# Fitting a Minibinder to a DUF3291 Protein

The binding site on this DUF3291 domain-containing protein from Alphaproteobacteria mixes hydrophobic side chains with arginines, lysines and acidic residues. A binder must cover the nonpolar surface without leaving polar groups cut off from both water and bonding partners.

Target sequence: MTAMKQPEGHHLAQFNWATLRYDVKDPRVAEFTRNIARMNALAERIPGFIWRHLDDPKQLRRLAHTGTFKRTPRFTTTLSVWRDFEALETFAFKTIHKRFYDKRAEWFEPHEGAYHVLWWVPEGHRPTIPEAVERAEHLLSQGDTAAAFGWRYLSG

Starting 65-residue binder: PYPFDPSELSDEQLEIALNLMEELFDAMLEEAKKQGKKPSDLGDTFEDMFKKFERIMNEYLKGQQ

Structure prediction before any mutation:
């Protein structure tokens, strides 16, 4: 069977999360922290980029006080919307962003389970961080489903 | 052919790669705008830009050995 097809009138939402191994000012994570803005700008240039969540302390403060999504100074997320899987895949793995993906173990604490979640949103919808966390929790608890899935669910 | 792996770039080489990619993306988008293309229509143009990026980076890295 081929991967699940994109519903008509929908875009692809992407949310990922990680905890830095070191403080944001530590030289050992400097390559990551120094280049965040450039990677965000690169994403915005990819054909098929739709929108990304700008850091909003109010939304970050809504994260749970415990568990995987607990807000700490080293906890980081990325939330974005893409026209389709090909657009997201291009940014993630076909541009210089691939270096940052490949080196992520140097900067981020390992954890078991998924590091990202994908889901379909109606065109024009801009997900919130609490919405993304719900999708992430769905994926972590139930595995790939049409409501929340990982890269392999779409790549067929 | 000269191999290219973004994870193996030095700090200096990474800065050059980032600058080049930004310049090539800006040029691609400017040309597409002049042609009246929508961002959604840029798939083939992006592929050509990416091949150019890889070619230029491979030549640059080859010259450093």
């Amino acid at each position: 069977m081929t991967a699940m097809k994109q519903p008509e009138g929908h875009h692809l939402a992407q949310f990922n999360w990680a905890t830095l191994r070191y403080d944001v000012k530590d030289p050992r994570v400097a390559e990551f922290t120094r280049n965040i803005a450039r990677m965000n700008a690169l994403a915005e240039r990819i054909p098929g980029f739709i929108w990304r969540h700008l850091d909003d302390p109010k939304q970050l403060r809504r994260l749970a006080h415990t568990g995987t999504f607990k807000r700490t100074p080293r906890f980081t997320t990325t939330l974005s919307v893409w026209r389709d899987f090909e657009a997201l895949e291009t940014f993630a793995f076909k541009t210089i962003h691939k270096r940052f993906y490949d080196k992520r173990a140097e900067w981020f604490e390992p954890h078991e389970g998924a590091y990202h979640v994908l889901w379909w949103v109606p065109e024009g919808h801009r997900p919130t961080i609490p919405e993304a966390v719900e999708r992430a929790e769905h994926l972590l608890s139930q595995g790939d489903t049409a409501a929340a899935f990982g890269w392999r669910y779409l790549s067929g | 052919p000269y191999p290219f792996d973004p994870s193996e770039l030095s700090d200096e080489q990474l800065e050059i790669a980032l600058n080049l990619m930004e310049e090539l993306f800006d040029a691609m988008l400017e040309e597409a705008k002049k042609q009246g293309k929508k961002p959604s229509d840029l798939g083939d143009t992006f592929e050509d830009m990416f091949k150019k990026f890889e070619r230029i980076m491979n030549e640059y890295l080859k010259g450093q050995q």

All structures and binding effects described here are computed, not measured. Each mutant is compared with the template, the best design up to that point. Residues belong to the binder unless marked as the target's.

## 1. Leu29 to Tyr

Leu29, in helix 1, rests against target Arg45. Substituting tyrosine is predicted to stabilize the complex, and this mutant becomes the template. Tyr29 keeps the packing and adds a hydrogen bond to that arginine's backbone, which probably explains the gain.

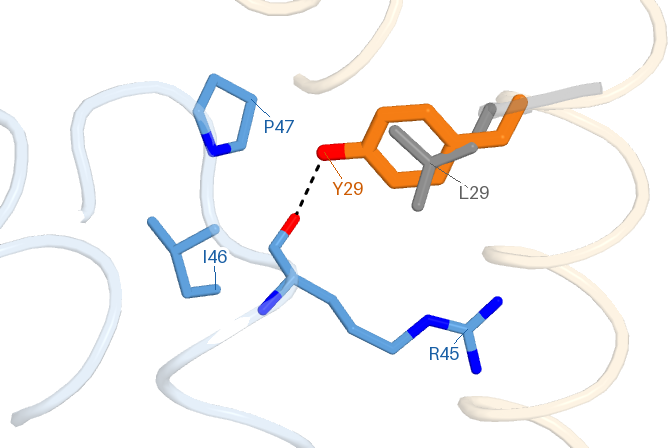
Leu29 (gray) to Tyr (orange), beside target Arg45, Ile46 and Pro47 (blue). In every panel, a dashed line is a polar contact in that particular model; the description keeps to bonds found in a majority of the models.

## 2. Glu15 to Met, Tyr29 to Ala

In helix 1, Glu15 forms a salt bridge with target Arg38, while Tyr29 holds target Arg45. The predicted effect of replacing both is negative. Each new side chain only grazes its arginine, so either loss could contribute.

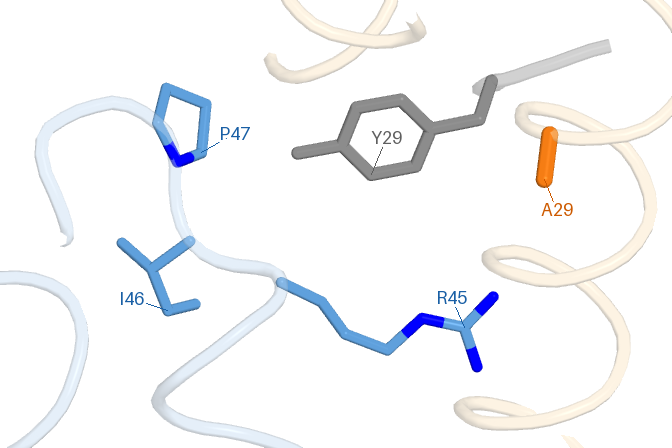
Tyr29 to Ala, near target Arg45, Ile46 and Pro47.

## 3. Leu18 to Lys, Leu42 to Lys

Leu18 in helix 1 lies against target Arg38 and Ile96; binder Leu42 in helix 2 skims target Pro47. The double lysine mutant is expected to be a far weaker binder. No reliable pose emerges, plausibly because Lys18 brings positive charge between an arginine and a hydrophobic side chain.

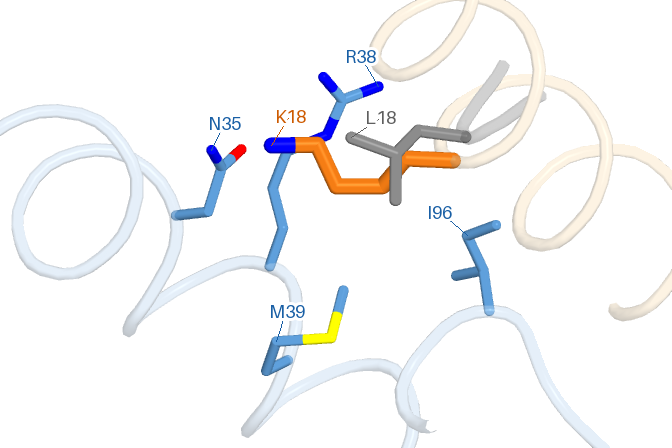
Leu18 to Lys, overlaid on the template's pose, near target Arg38 and Ile96.

## 4. Glu15 to Asp, Glu22 to Arg

Both helix 1 glutamates pair with target Arg38. These substitutions are predicted to destabilize the complex severely. The binder's placement becomes uncertain, but reversing the charge at position 22 likely turns attraction into repulsion.

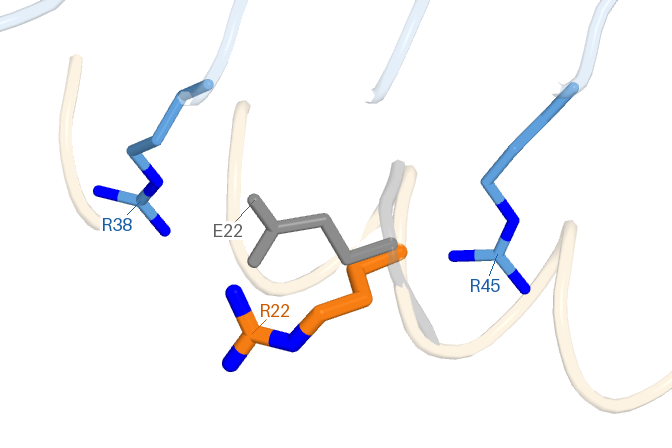
Glu22 to Arg, overlaid on the template's pose, near target Arg38 and Arg45.

## 5. Leu9 to Phe, Phe46 to Tyr

The backbone of loop residue Leu9 hydrogen-bonds to target Arg99, and Phe46 in helix 2 contacts target Ile46, Pro47 and Thr90. This pair of substitutions is expected to give a weaker binder. Phe9 keeps the bond and, along with Pro6, reaches target Ile96, while Tyr46 loses target Ile46. These mixed changes offer no clear explanation.

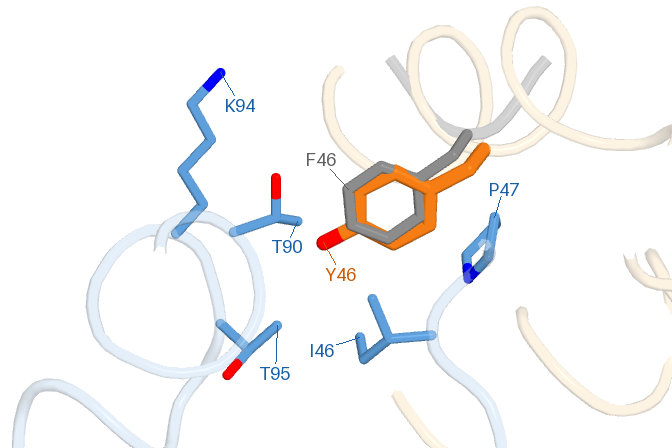
Phe46 to Tyr, near target Ile46, Pro47 and Thr90.

## 6. Leu14 to Ile, Leu18 to Asn

Leu14 in helix 1 nestles among target Glu31, Ile96, Arg99 and Phe100, and Leu18 meets target Arg38 and Ile96. The predicted effect is strongly negative, with no dependable pose. Reshaping one leucine and making the other polar probably disrupts a shared hydrophobic patch.

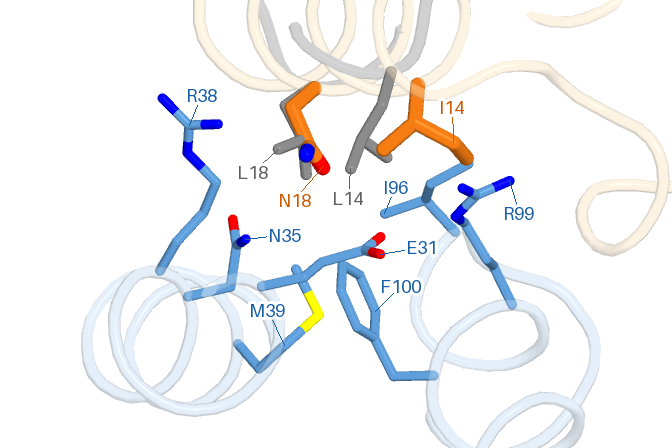
Leu14 to Ile and Leu18 to Asn, near target Arg38, Ile96 and Phe100.

## 7. Tyr2 to Leu

Tyr2, in the N-terminal loop, only brushes target Lys94 and Thr95. Leucine leaves predicted binding essentially unchanged and is not adopted. Its contact is equally faint, suggesting a peripheral position.

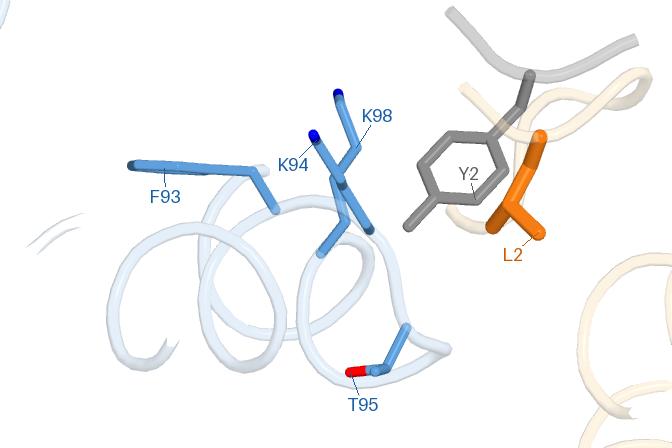
Tyr2 to Leu, near target Lys94 and Thr95.

## 8. Leu9 to Gln, Tyr29 to Val

Leu9 bonds through its backbone to target Arg99, and Tyr29 bonds to the backbone of target Arg45. A much weaker binder is expected, and it cannot be placed reliably. Valine lacks tyrosine's reach and hydroxyl, and glutamine may unsettle the loop; the two effects cannot be separated.

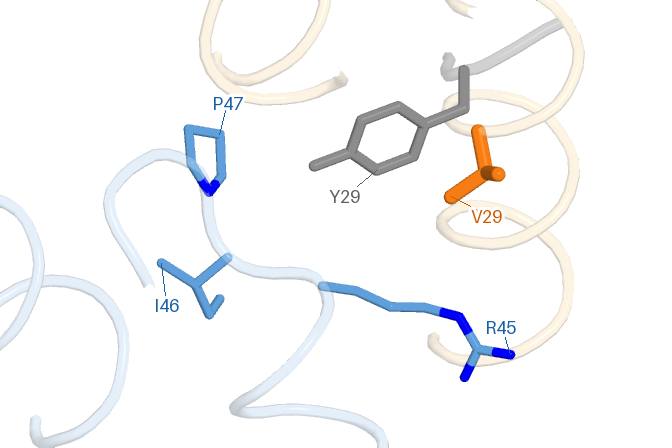
Tyr29 to Val, near target Arg45, Ile46 and Pro47.

## 9. Asn19 to Leu

Asn19 in helix 1 hydrogen-bonds to target Arg38. Leucine here is predicted to destabilize the complex. It scarcely meets the arginine, and a new contact between Pro6 and target Lys98 apparently fails to repay the lost bond.

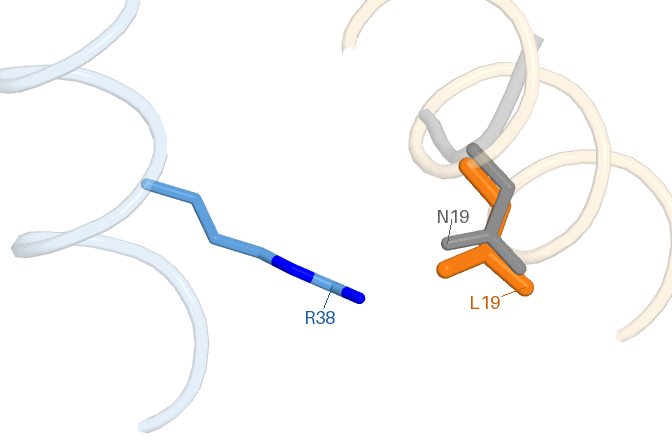
Asn19 to Leu, beside target Arg38.

## 10. Asp11 to Ala, Ala17 to Glu

In helix 1, Asp11 sits near the like-charged target Glu31, and Ala17 just reaches target Ile96. The predicted effect is sharply negative. No trustworthy pose results, but crowding a carboxylate against the isoleucine may outweigh any relief from repulsion.

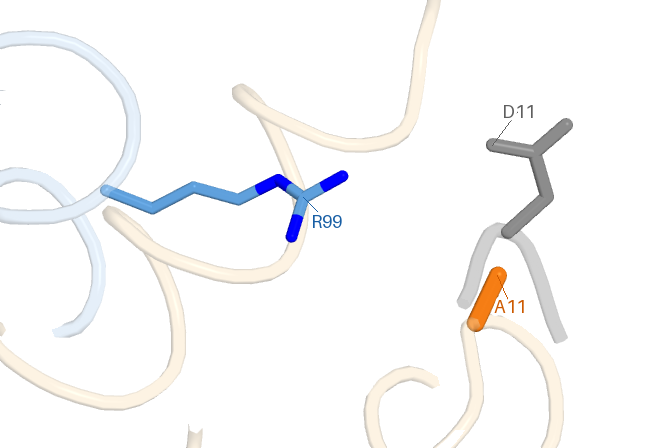
Asp11 to Ala, overlaid on the template's pose, near target Arg99.

## 11. Met21 to Gln, Pro39 to Glu

Met21 in helix 1 contacts target Leu42 and Thr95, while Pro39 in helix 2 grazes target Pro47. This mutant is expected to be a stronger binder and becomes the template. Gln21 retains both contacts, packs against target Ile96 and hydrogen-bonds to its backbone. Glu39 settles against target Pro47, so either substitution may supply the benefit.

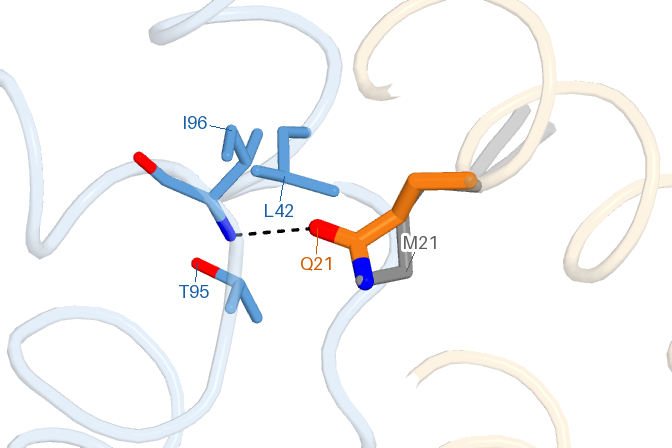
Met21 to Gln, near target Leu42, Thr95 and Ile96.

## 12. Ser7 to Ala

Loop residue Ser7 lies at the fringe of target Arg99, Asp102 and Lys103. The predicted effect of alanine is neutral, so serine stays. Contact remains marginal, suggesting that the hydroxyl contributes little.

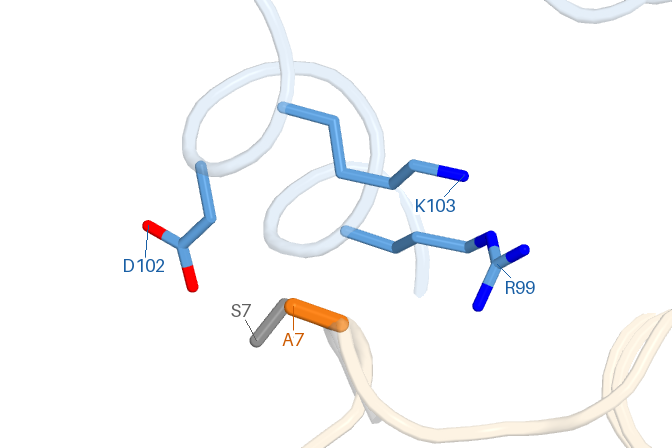
Ser7 to Ala, near target Arg99, Asp102 and Lys103.

## 13. Ala17 to Ile, Glu22 to His

Ala17 now rests on target Ile96, and Glu22 pairs with target Arg38. Together the substitutions are predicted to destabilize the complex greatly, leaving its geometry unresolved. Histidine cannot replace the negative charge, and isoleucine may overfill the space that alanine occupies.

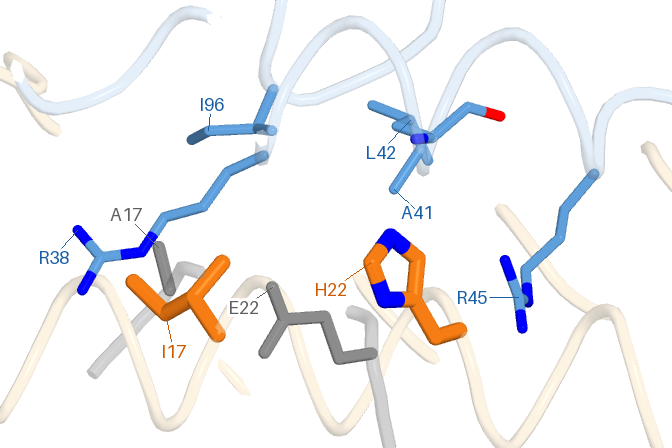
Ala17 to Ile and Glu22 to His, near target Arg38, Arg45 and Ile96.

## 14. Leu18 to Phe

Leu18 fits against target Arg38 and Ile96. With phenylalanine, the design is expected to be a weaker binder. The ring additionally touches target Met39 and Phe100, and Glu22 gains a salt bridge to target Arg45. However, Leu14 loses target Glu31, Ile96 and Phe100, so the larger residue seems to gain contacts at its neighbor's expense.

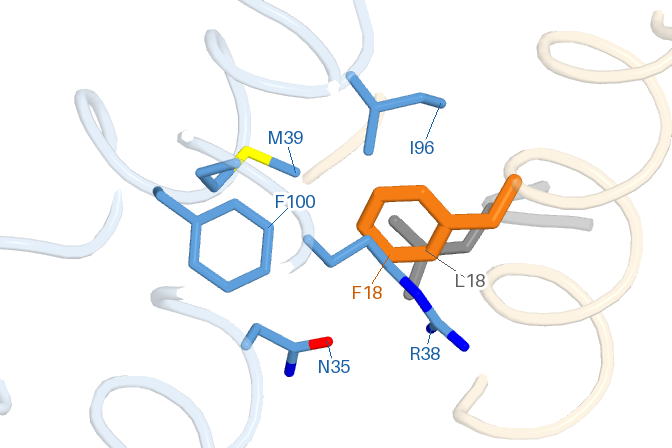
Leu18 to Phe, near target Arg38, Met39, Ile96 and Phe100.

## 15. Phe25 to Tyr

Phe25 in helix 1 covers target Leu42, Arg45 and Ile46. Adding a hydroxyl has a large negative predicted effect. Tyr25 loses target Ile46, Leu14 loses target Glu31 and Phe100, and Ala17 loses target Ile96. The hydroxyl probably fits poorly in this largely nonpolar spot and shifts the helix.

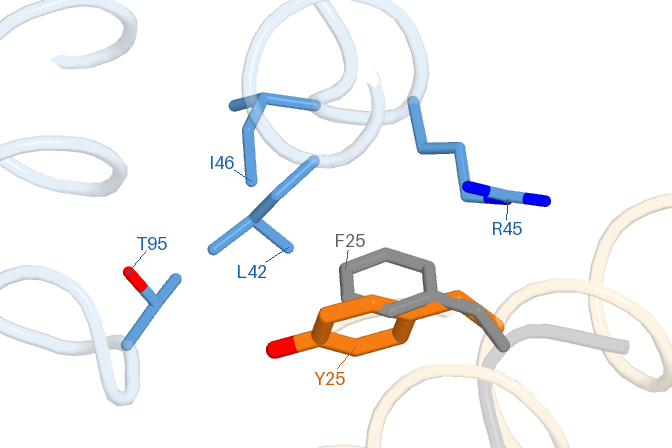
Phe25 to Tyr, near target Leu42, Arg45 and Ile46.

## 16. Glu15 to Ala

Glu15 forms a salt bridge with target Arg38. The alanine mutant is expected to bind about equally well, and the template stands. Ala15 makes no lasting target contact, so the bridge appears dispensable, perhaps because Asn19 and Glu22 also engage that arginine. This makes losing Tyr29 the likelier problem in mutant 2.

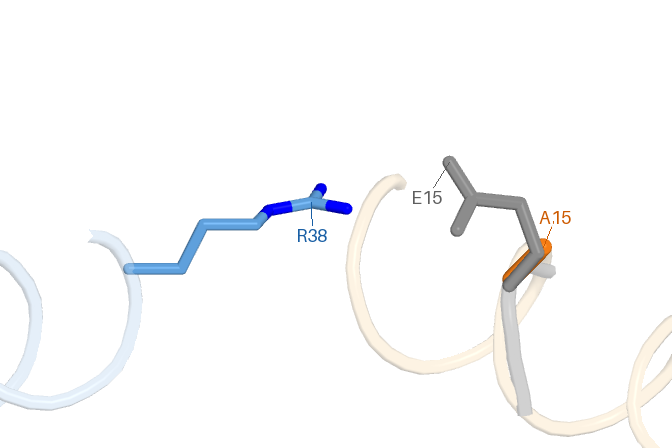
Glu15 to Ala, beside target Arg38.

## 17. Phe46 to Met

Binder Phe46 lies against target Ile46, Pro47 and Thr90. Methionine is predicted to stabilize the complex and is kept. It retains target Pro47 and Thr90 but loses target Ile46. Contacts alone do not explain the gain, though a flexible side chain may fit with less strain.

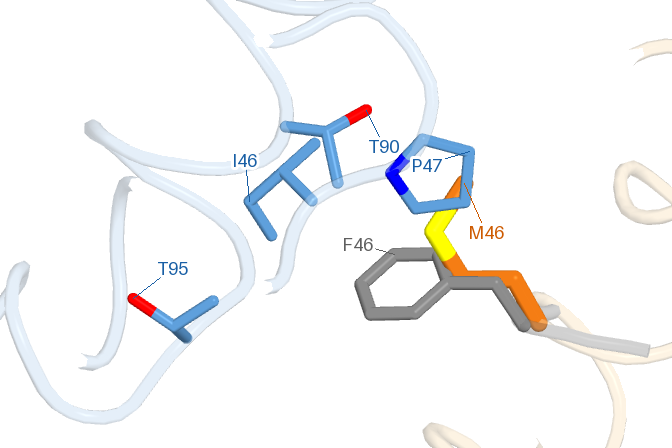
Phe46 to Met, near target Ile46, Pro47 and Thr90.

## The resulting design

Mutant 17 is the best overall and is expected to be a far stronger binder than the starting design. It carries Met21 to Gln, Leu29 to Tyr, Pro39 to Glu and Phe46 to Met.

Final sequence: PYPFDPSELSDEQLEIALNLQEELFDAMYEEAKKQGKKESDLGDTMEDMFKKFERIMNEYLKGQQ

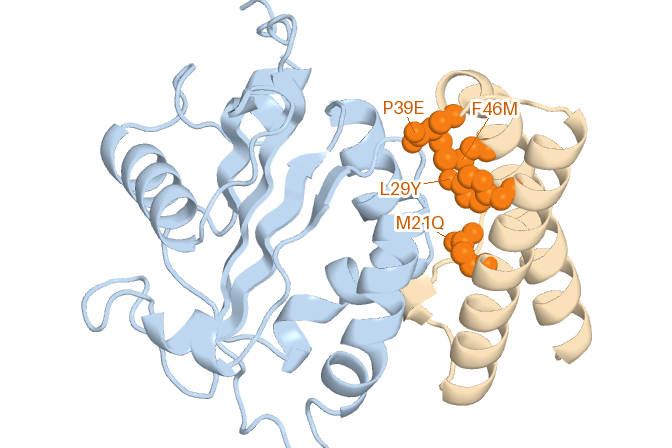
The final complex, with the target pale blue, the binder pale orange and the substituted side chains as orange spheres.

## What this target wants

The predictions favor a closely fitted hydrophobic face on helix 1: Leu14, a small Ala17 and Leu18 around target Ile96, with Phe25 against target Leu42 and Ile46. Alongside it, Asn19 and an acidic residue at position 22 suit target Arg38. In helix 2, methionine is preferred to phenylalanine at position 46.

They also favor side chains that hydrogen-bond to the target's backbone. In the final model, Tyr29 reaches target Arg45, Gln21 reaches target Ile96 and Glu39 reaches target Gly48, although the last two substitutions are tested only together.

Positions 2, 7 and 15 tolerate the substitutions tried singly. The predictions argue against an aromatic ring at 18, a hydroxyl on Phe25 and loss of the hydrogen bond at 19. Less directly, the double mutants warn against polar residues at 18, larger ones at 17, small ones at 29 and removal of the negative charge at 22.